# Tuning a minibinder against a Spirochaetota nucleotidyl transferase domain

The binder covered a helix and the neighboring strand edge of a polymerase nucleotidyl transferase domain-containing protein from Spirochaetota. This surface mixed exposed aliphatic side chains with basic and acidic ones, and the 94-residue minibinder laid its second and third helices across it.

Target sequence: MDPAVSYFSTLLRKKLSSNLKEVMLFGSRAREDHHEGSDYDFLIILDRKNKDIIKLIREIEIDFLNKYDTVSASIIYDESEWEKRKTFPIGINILREGKKI

Starting binder: METIEEKIEELIKALEKIVEKAEENGFDDIAESVKTYVEAAKKTDDEKKAVLVLKQAFRWLFLELGFFYDPFRPDFEEAREILESIEEEEEEED

Structure prediction before any mutation:
């Protein structure tokens, strides 16, 4: 597993604990058709979402950027939101190509 | 012509318009996310690092807005143009 992905996943689990239901990598890095400078696209599924948790995740993304000098973007859903988005193009793509991390 | 520093300030102001619109319309997740990225960019004293943080905000907004919350499109497009101008100057300097 890409060390950057492992770092991100480990930090999320540490900070979010049982509130983290799933984290997936998607996009070009999950398909393995990326180039060296490609962004990291993550899906984060939570039990409960609020302002403080969103801020925490954005701070984790900034820590990732500072450590690896690369951009990440995390889509953050609670479980009911994810059930709805599964039928949208973004959810279909994630279900097809996403990798649990 | 505008410096990279001045363009960064313009980009921040454009993103703050998105925060304001999100707050007014009850899109609290968008408001909190963009606000957090903007605050981080303002605290960074390295111009290249600040641009990376703002690129991150833009990438996330692209994923979030392009499929569901299109009322932000004019503000998003304004911010995109400013970011592209910054990126063009970075390429010329390298």
């Amino acid at each position: 597993m890409d060390p950057a992905v492992s770092y991100f996943s480990t930090l999320l689990r540490k900070k979010l604990s049982s509130n983290l239901k799933e984290v997936m990598l998607f996009g070009s890095r999950a398909r393995e058709d990326h180039h060296e400078g490609s962004d990291y696209d993550f899906l984060i599924i939570l039990d409960r979402k609020n302002k403080d948790i969103i801020k925490l995740i954005r701070e984790i993304e900034i820590d990732f950027l500072n450590k690896y000098d690369t951009v990440s973007a995390s889509i953050i859903y609670d479980e009911s939101e994810w059930e709805k988005r599964k039928t949208f193009p973004i959810g279909i793509n994630i279900l097809r190509e996403g990798k649990k991390i | 012509m505008e410096t990279i520093e001045e363009k960064i300030e313009e980009l921040i102001k454009a993103l703050e318009k998105i925060v304001e619109k999100a707050e007014e319309n009850g899109f609290d997740d968008i408001a909190e996310s963009v606000k957090t990225y903007v605050e981080a960019a303002k605290k960074t004293d390295d111009e290249k690092k600040a641009v990376l943080v703002l690129k991150q905000a833009f990438r996330w907004l692209f994923l979030e807005l392009g499929f569901f919350y299109d009322p932000f499109r004019p503000d998003f497009e304004e911010a995109r143009e400013i970011l592209e101008s910054i990126e063009e100057e970075e390429e010329e300097e390298d």

Nothing here was measured: the structures and the effects on binding are predictions, best taken as plausible estimates. Each round was built on the incumbent, the best design up to that point. Substituted residues belong to the binder and their contact partners to the target, with other residues labelled by chain.

## The strand edge and the rim

Round 1 tried Gln56Ile in the third helix. The glutamine lay against the target's Leu65, Val71 and Ser72 and hydrogen-bonded to Ser72, including its backbone. Computed binding hardly moved, so Gln56 stayed. Isoleucine gave up the hydrogen bonding and rested on Glu61, Leu65 and Val71, which suggests that nonpolar contact could stand in for polar contact here.

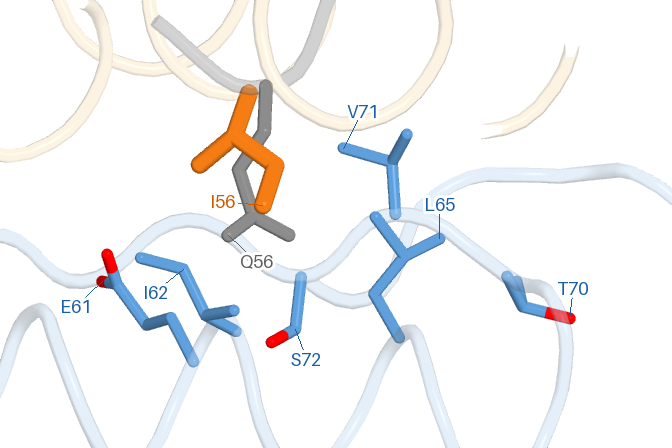
Gln56Ile near target Glu61, Leu65, Val71 and Ser72, with the old side chain gray, the new one orange and target residues blue. Throughout, dashed lines are the polar contacts of just the one model drawn; the description keeps to bonds found in a majority of the models.

In round 2, Asp29Gly removed a second-helix side chain that formed a salt bridge with the target's Lys49, touched Ile54 and sat near the like-charged Glu81. The substitution was predicted to be harmless but was not adopted. Glycine only grazed Ile54. Losing an attraction and a repulsion together may have evened out.

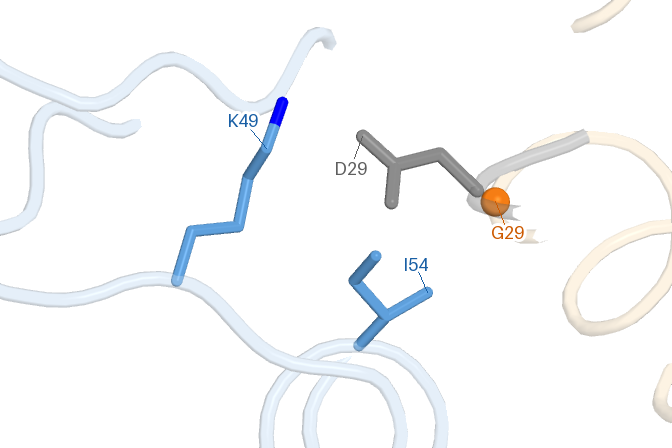
Asp29Gly beside target Lys49 and Ile54.

Round 3 made Trp60Val in the third helix, where the tryptophan leaned on the target's Arg58 and hydrogen-bonded to the backbone of Ser74. Computed binding went up, and this design became the incumbent. Valine kept the Arg58 contact without the hydrogen bond, and the binder's Gln56 loosened its hold on Ser72. These losses do not explain the gain, though a smaller side chain may have let the helix seat more comfortably.

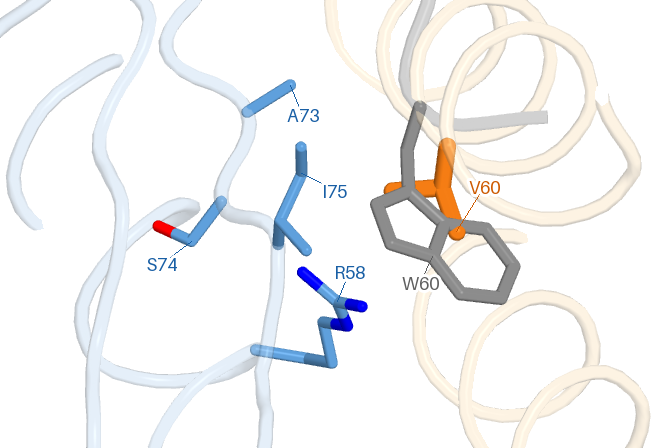
Trp60Val among target Arg58, Ala73, Ser74 and Ile75.

Lys48Arg, in round 4, changed a third-helix residue with no lasting target contact. Computed binding stayed level, and the lysine was retained. Arginine did form a salt bridge with the target's Asp69, but exposed ion pairs compete with water and often add little.

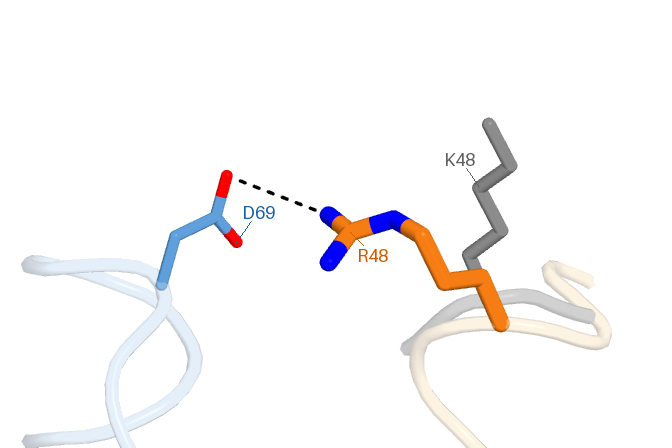
Lys48Arg next to target Asp69.

## Along the target's helix

Round 5 combined Glu32Lys/Tyr37His in the second helix. Glu32 had rested on the target's Lys51 and Ile54, while Tyr37 covered Arg58 and Ile62 and hydrogen-bonded to Arg58 and Glu61. Computed binding fell sharply, and the pair was dropped. Histidine kept most of the tyrosine's contacts, but Lys32 put a positive charge beside Lys51, and the binder's Asp29 lost its salt bridge. Repulsion was a plausible cause, although neither substitution was tested alone.

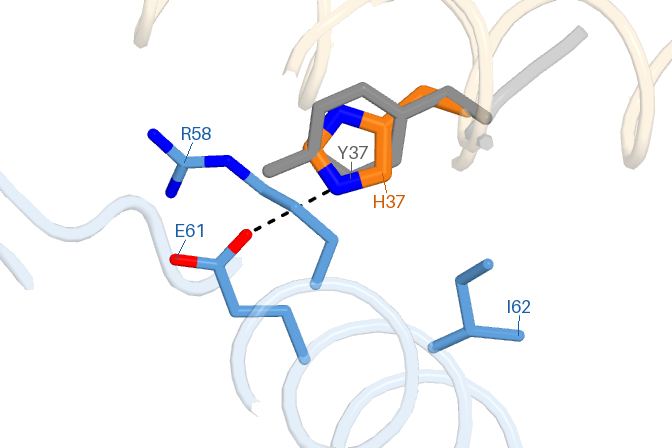
Tyr37His with target Arg58, Glu61 and Ile62.

Round 6 put Glu32Phe at that same site against the target's Lys51 and Ile54. It was predicted to be harmless, with no advantage over the incumbent. The ring kept those contacts and reached the target's Lys55, so the acid was apparently dispensable.

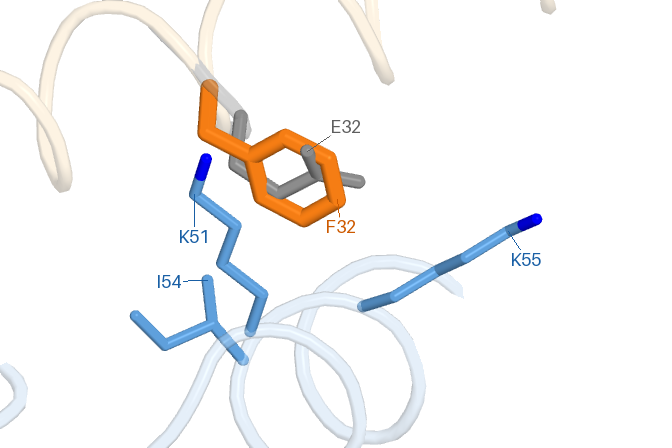
Glu32Phe facing target Lys51, Ile54 and Lys55.

Round 7 offered Lys51 and Ile54 an aliphatic partner in place of the glutamate, through Glu32Leu. Computed binding was essentially unchanged, and Glu32 remained. Leucine touched the same residues, consistent with a site that accepted various side chains along the nonpolar stem of Lys51.

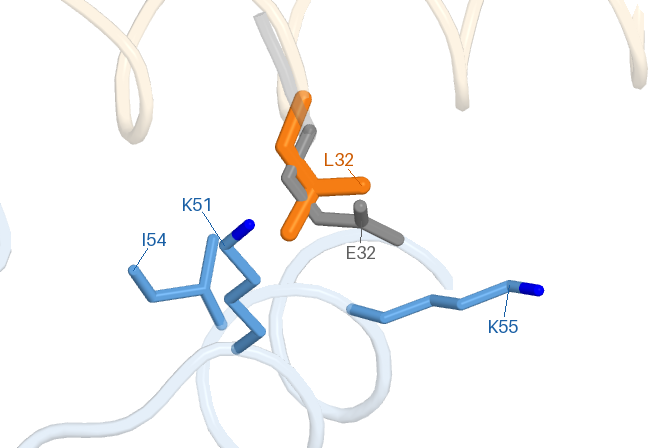
Glu32Leu facing target Lys51, Ile54 and Lys55.

## Between the target's helix and strand

Round 8 paired Gln56Asp/Glu64Arg in the third helix. In the incumbent, Gln56 hydrogen-bonded to the backbones of the target's Glu61 and Ser72 and lay on Leu65 and Val71, while Glu64 brushed Ser74, Ile75 and Ile76. The pair was predicted to be very harmful and was discarded. No reliable bound arrangement emerged, leaving no new contacts to interpret. An acid near Glu61 or a base near Arg58 could have been responsible, but that is conjecture.

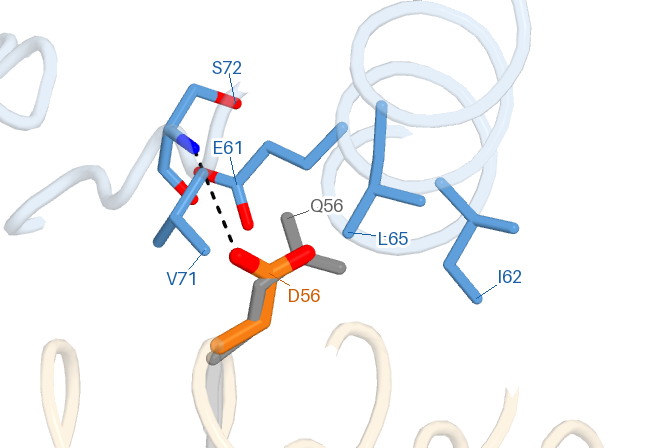
Gln56Asp with target Glu61, Leu65, Val71 and Ser72.

Tyr37Asp/Glu64Gln followed in round 9, replacing the ring that covered the target's Arg58 and Ile62 and bonded to Arg58 and Glu61, along with the glutamate skimming the strand. Computed binding dropped steeply, so neither was kept. Asp37 made a salt bridge with Arg58 and Gln64 bonded to the Ser74 backbone, but the ring's packing vanished, as did the hydrogen bond from the binder's Ser33 to Arg58. The new polar contacts probably could not repay those losses, though the blame could not be divided.

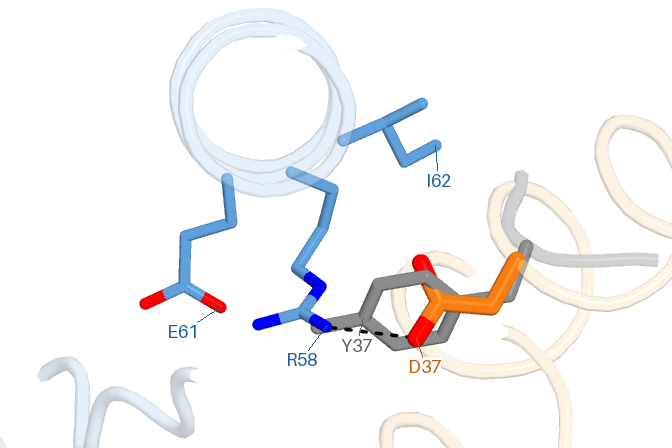
Tyr37Asp near target Arg58, Glu61 and Ile62.

Round 10 tested Ile30Leu, at a second-helix position with no persistent target contact. It left computed binding about where it was and was not carried forward. Leucine also stayed clear of the target, as might be expected of so conservative a swap.

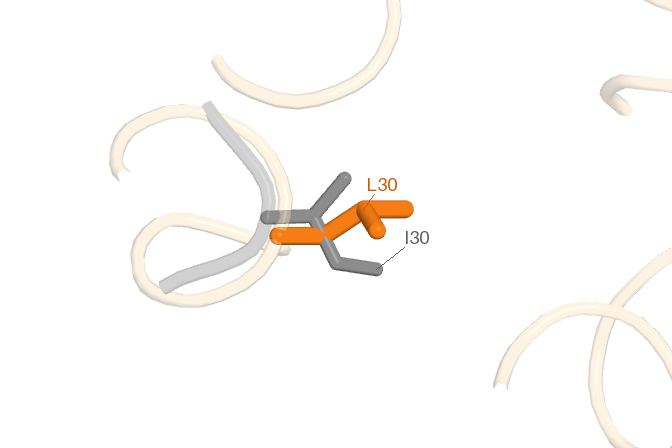
Ile30Leu, with no target residue close enough to be drawn.

Round 11 introduced Phe27Met/Tyr37Phe. Phe27 sat in a loop without steady target contact, whereas Tyr37 had its ring on the target's Arg58 and Ile62 and hydrogen-bonded to Arg58 and Glu61. The pair was predicted to be helpful, and both substitutions joined Val60 in the new incumbent. Phe37 preserved the packing without the hydrogen bonds, Met27 stayed off the target, and the binder's Leu63 gained contact with Ala73. The ring therefore seemed to matter more than its hydroxyl, but the gain could not be assigned to either substitution.

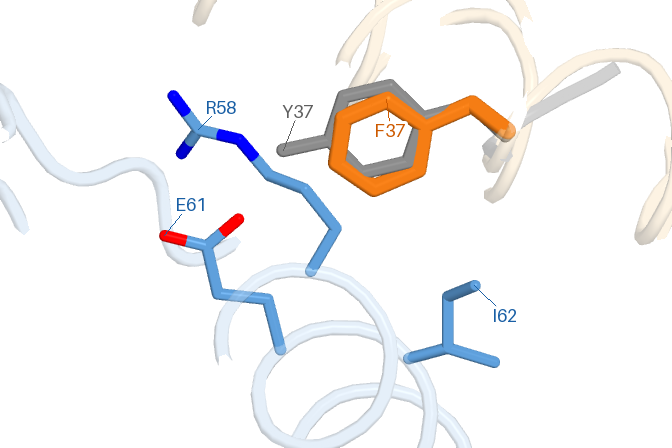
Tyr37Phe against target Arg58, Glu61 and Ile62.

## The strand face and the exposed side of the helix

In round 12, Glu32Phe/Leu63Phe replaced the glutamate on the target's Lys51 and Ile54 and a third-helix leucine on Ala73 and Ile75. Computed binding went down a long way, and the incumbent stood. Phe32 touched the target's Lys51 and Lys55, and Phe63 added Phe26 and Asp41 to the leucine's partners. Meanwhile the binder's Glu64 lost a hydrogen bond it had made to the Ile76 backbone. Since Glu32Phe had been tolerated on the previous incumbent, crowding by Phe63 was the likelier cause.

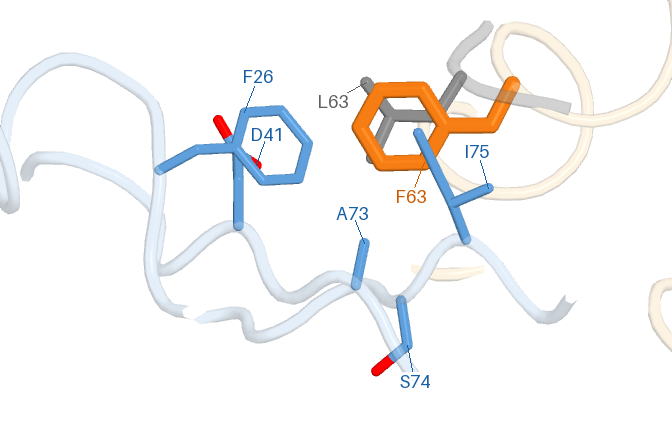
Leu63Phe among target Phe26, Asp41, Ala73 and Ile75.

Round 13 tried Thr36Phe/Leu63Phe, exchanging a second-helix threonine that touched the target's Arg58 and the leucine over Ala73 and Ile75. This was predicted to be harmful and was set aside. Phe36 spread across the target's Lys55, Arg58, Glu59 and Ile62, and Phe63 again reached Phe26 and Asp41. However, the binder's Glu32 slipped off Ile54 and its Ser33 stopped packing against Arg58. The added bulk may have displaced contacts that already fitted.

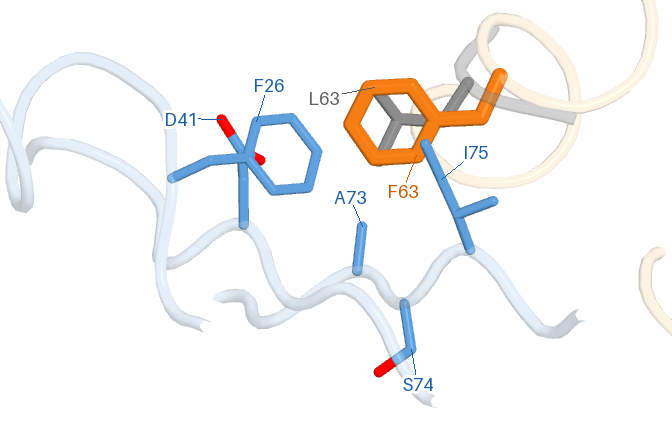
Leu63Phe with target Phe26, Asp41, Ala73 and Ile75.

Round 14 combined Thr36Phe/Phe62Met, changing the threonine on the target's Arg58 and a third-helix residue with no regular target contact. Computed binding went down, so the incumbent was kept. Met62 made no steady contact, while Phe36 covered the same patch as before, and the binder's Glu32 and Ser33 lost the same packing. That repetition pointed toward Phe36, although an effect of Met62 on the binder's own fold remained possible.

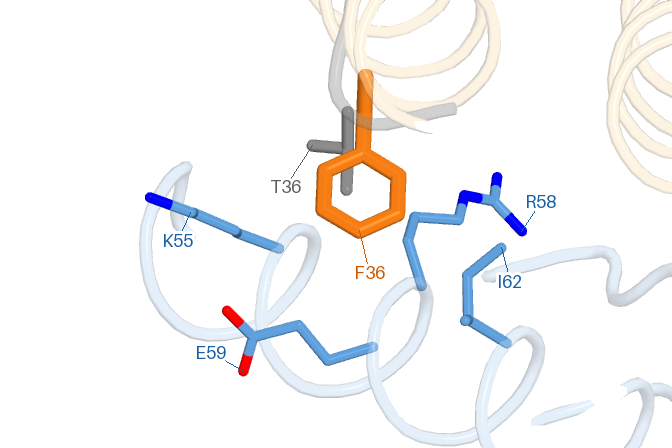
Thr36Phe over target Lys55, Arg58, Glu59 and Ile62.

## Around the target's Leu65 and Val71

Round 15 made Val53Arg/Gln56Glu in the third helix. Val53 only just reached the target's Leu65, while Gln56 lay on Glu61, Leu65 and Val71 and bonded to the Glu61 and Ser72 backbones. The prediction was strongly harmful, and the pair was rejected. Arg53 hydrogen-bonded to Asn66, but Glu56 kept only the Leu65 and Val71 contacts, and the binder's Glu64 lost a salt bridge it had formed with Arg58. Isoleucine had managed without hydrogen bonds at position 56, so a partly buried negative charge was a better suspect than the lost bonds. Arg53 may also have contributed.

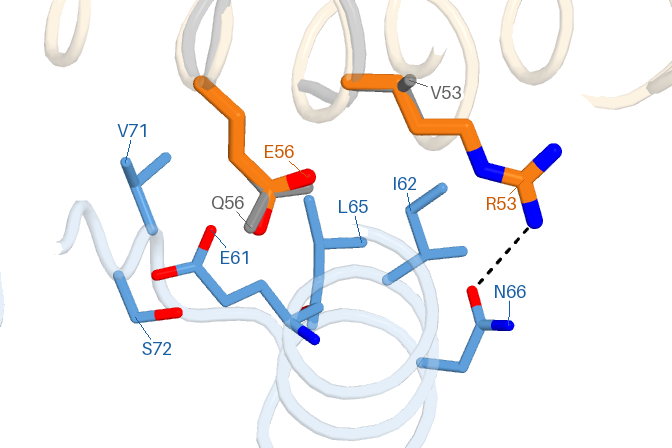
Val53Arg/Gln56Glu near target Glu61, Leu65, Asn66, Val71 and Ser72.

Round 16 tested Gln56Asn/Glu64Phe. Gln56 held the contacts just described, and Glu64 paired with the target's Arg58, touched Ile75 and bonded to the Ile76 backbone. Computed binding showed no real change, and the incumbent remained. Asn56 retained Leu65, Val71 and the Ser72 backbone bond, whereas Phe64 found no stable partner. Position 56 thus appeared to tolerate different neutral side chains, and the contacts of Glu64 seemed dispensable in this pairing.

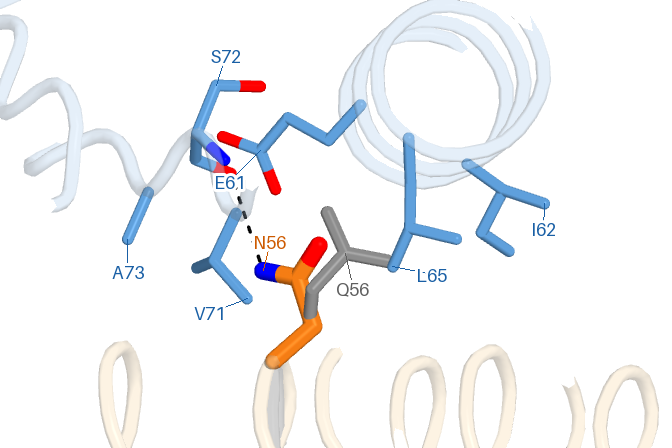
Gln56Asn near target Glu61, Leu65, Val71 and Ser72.

## What this surface wants

The best design carried Phe27Met/Tyr37Phe/Trp60Val. Its computed binding was far above that of the starting binder, and its interface was modelled with confidence.

Final binder: METIEEKIEELIKALEKIVEKAEENGMDDIAESVKTFVEAAKKTDDEKKAVLVLKQAFRVLFLELGFFYDPFRPDFEEAREILESIEEEEEEED

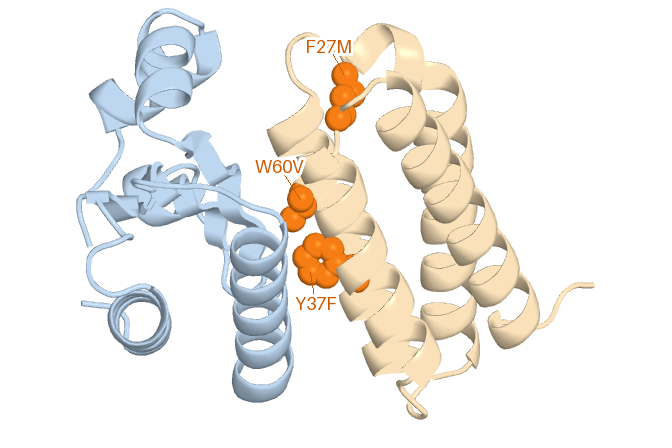
The final complex, with the target pale blue, the binder pale orange and the side chains that differ from the start as orange spheres.

The predictions favored a compact fit around the target's Arg58, with a nonpolar ring at binder position 37 reaching Ile62, small residues at 33 and 36, and valine rather than tryptophan at 60. Toward the strand, they favored a neutral side chain at binder position 56 over Leu65 and Val71, and leucine at 63 over Ala73 and Ile75. The binder's Arg59 paired with the target's Asp39 and Asp41, and the binder's Lys49 with Asp69, though neither position was varied.

The designs that fared poorly carried an acid at binder position 56, lysine at 32, histidine or aspartate at 37, or phenylalanine at 36 or 63. Each came with a second substitution, so these are cautions rather than isolated effects. Binder positions 29, 30 and 48 were indifferent to the swaps tried, and extra contacts alone did not raise predicted binding.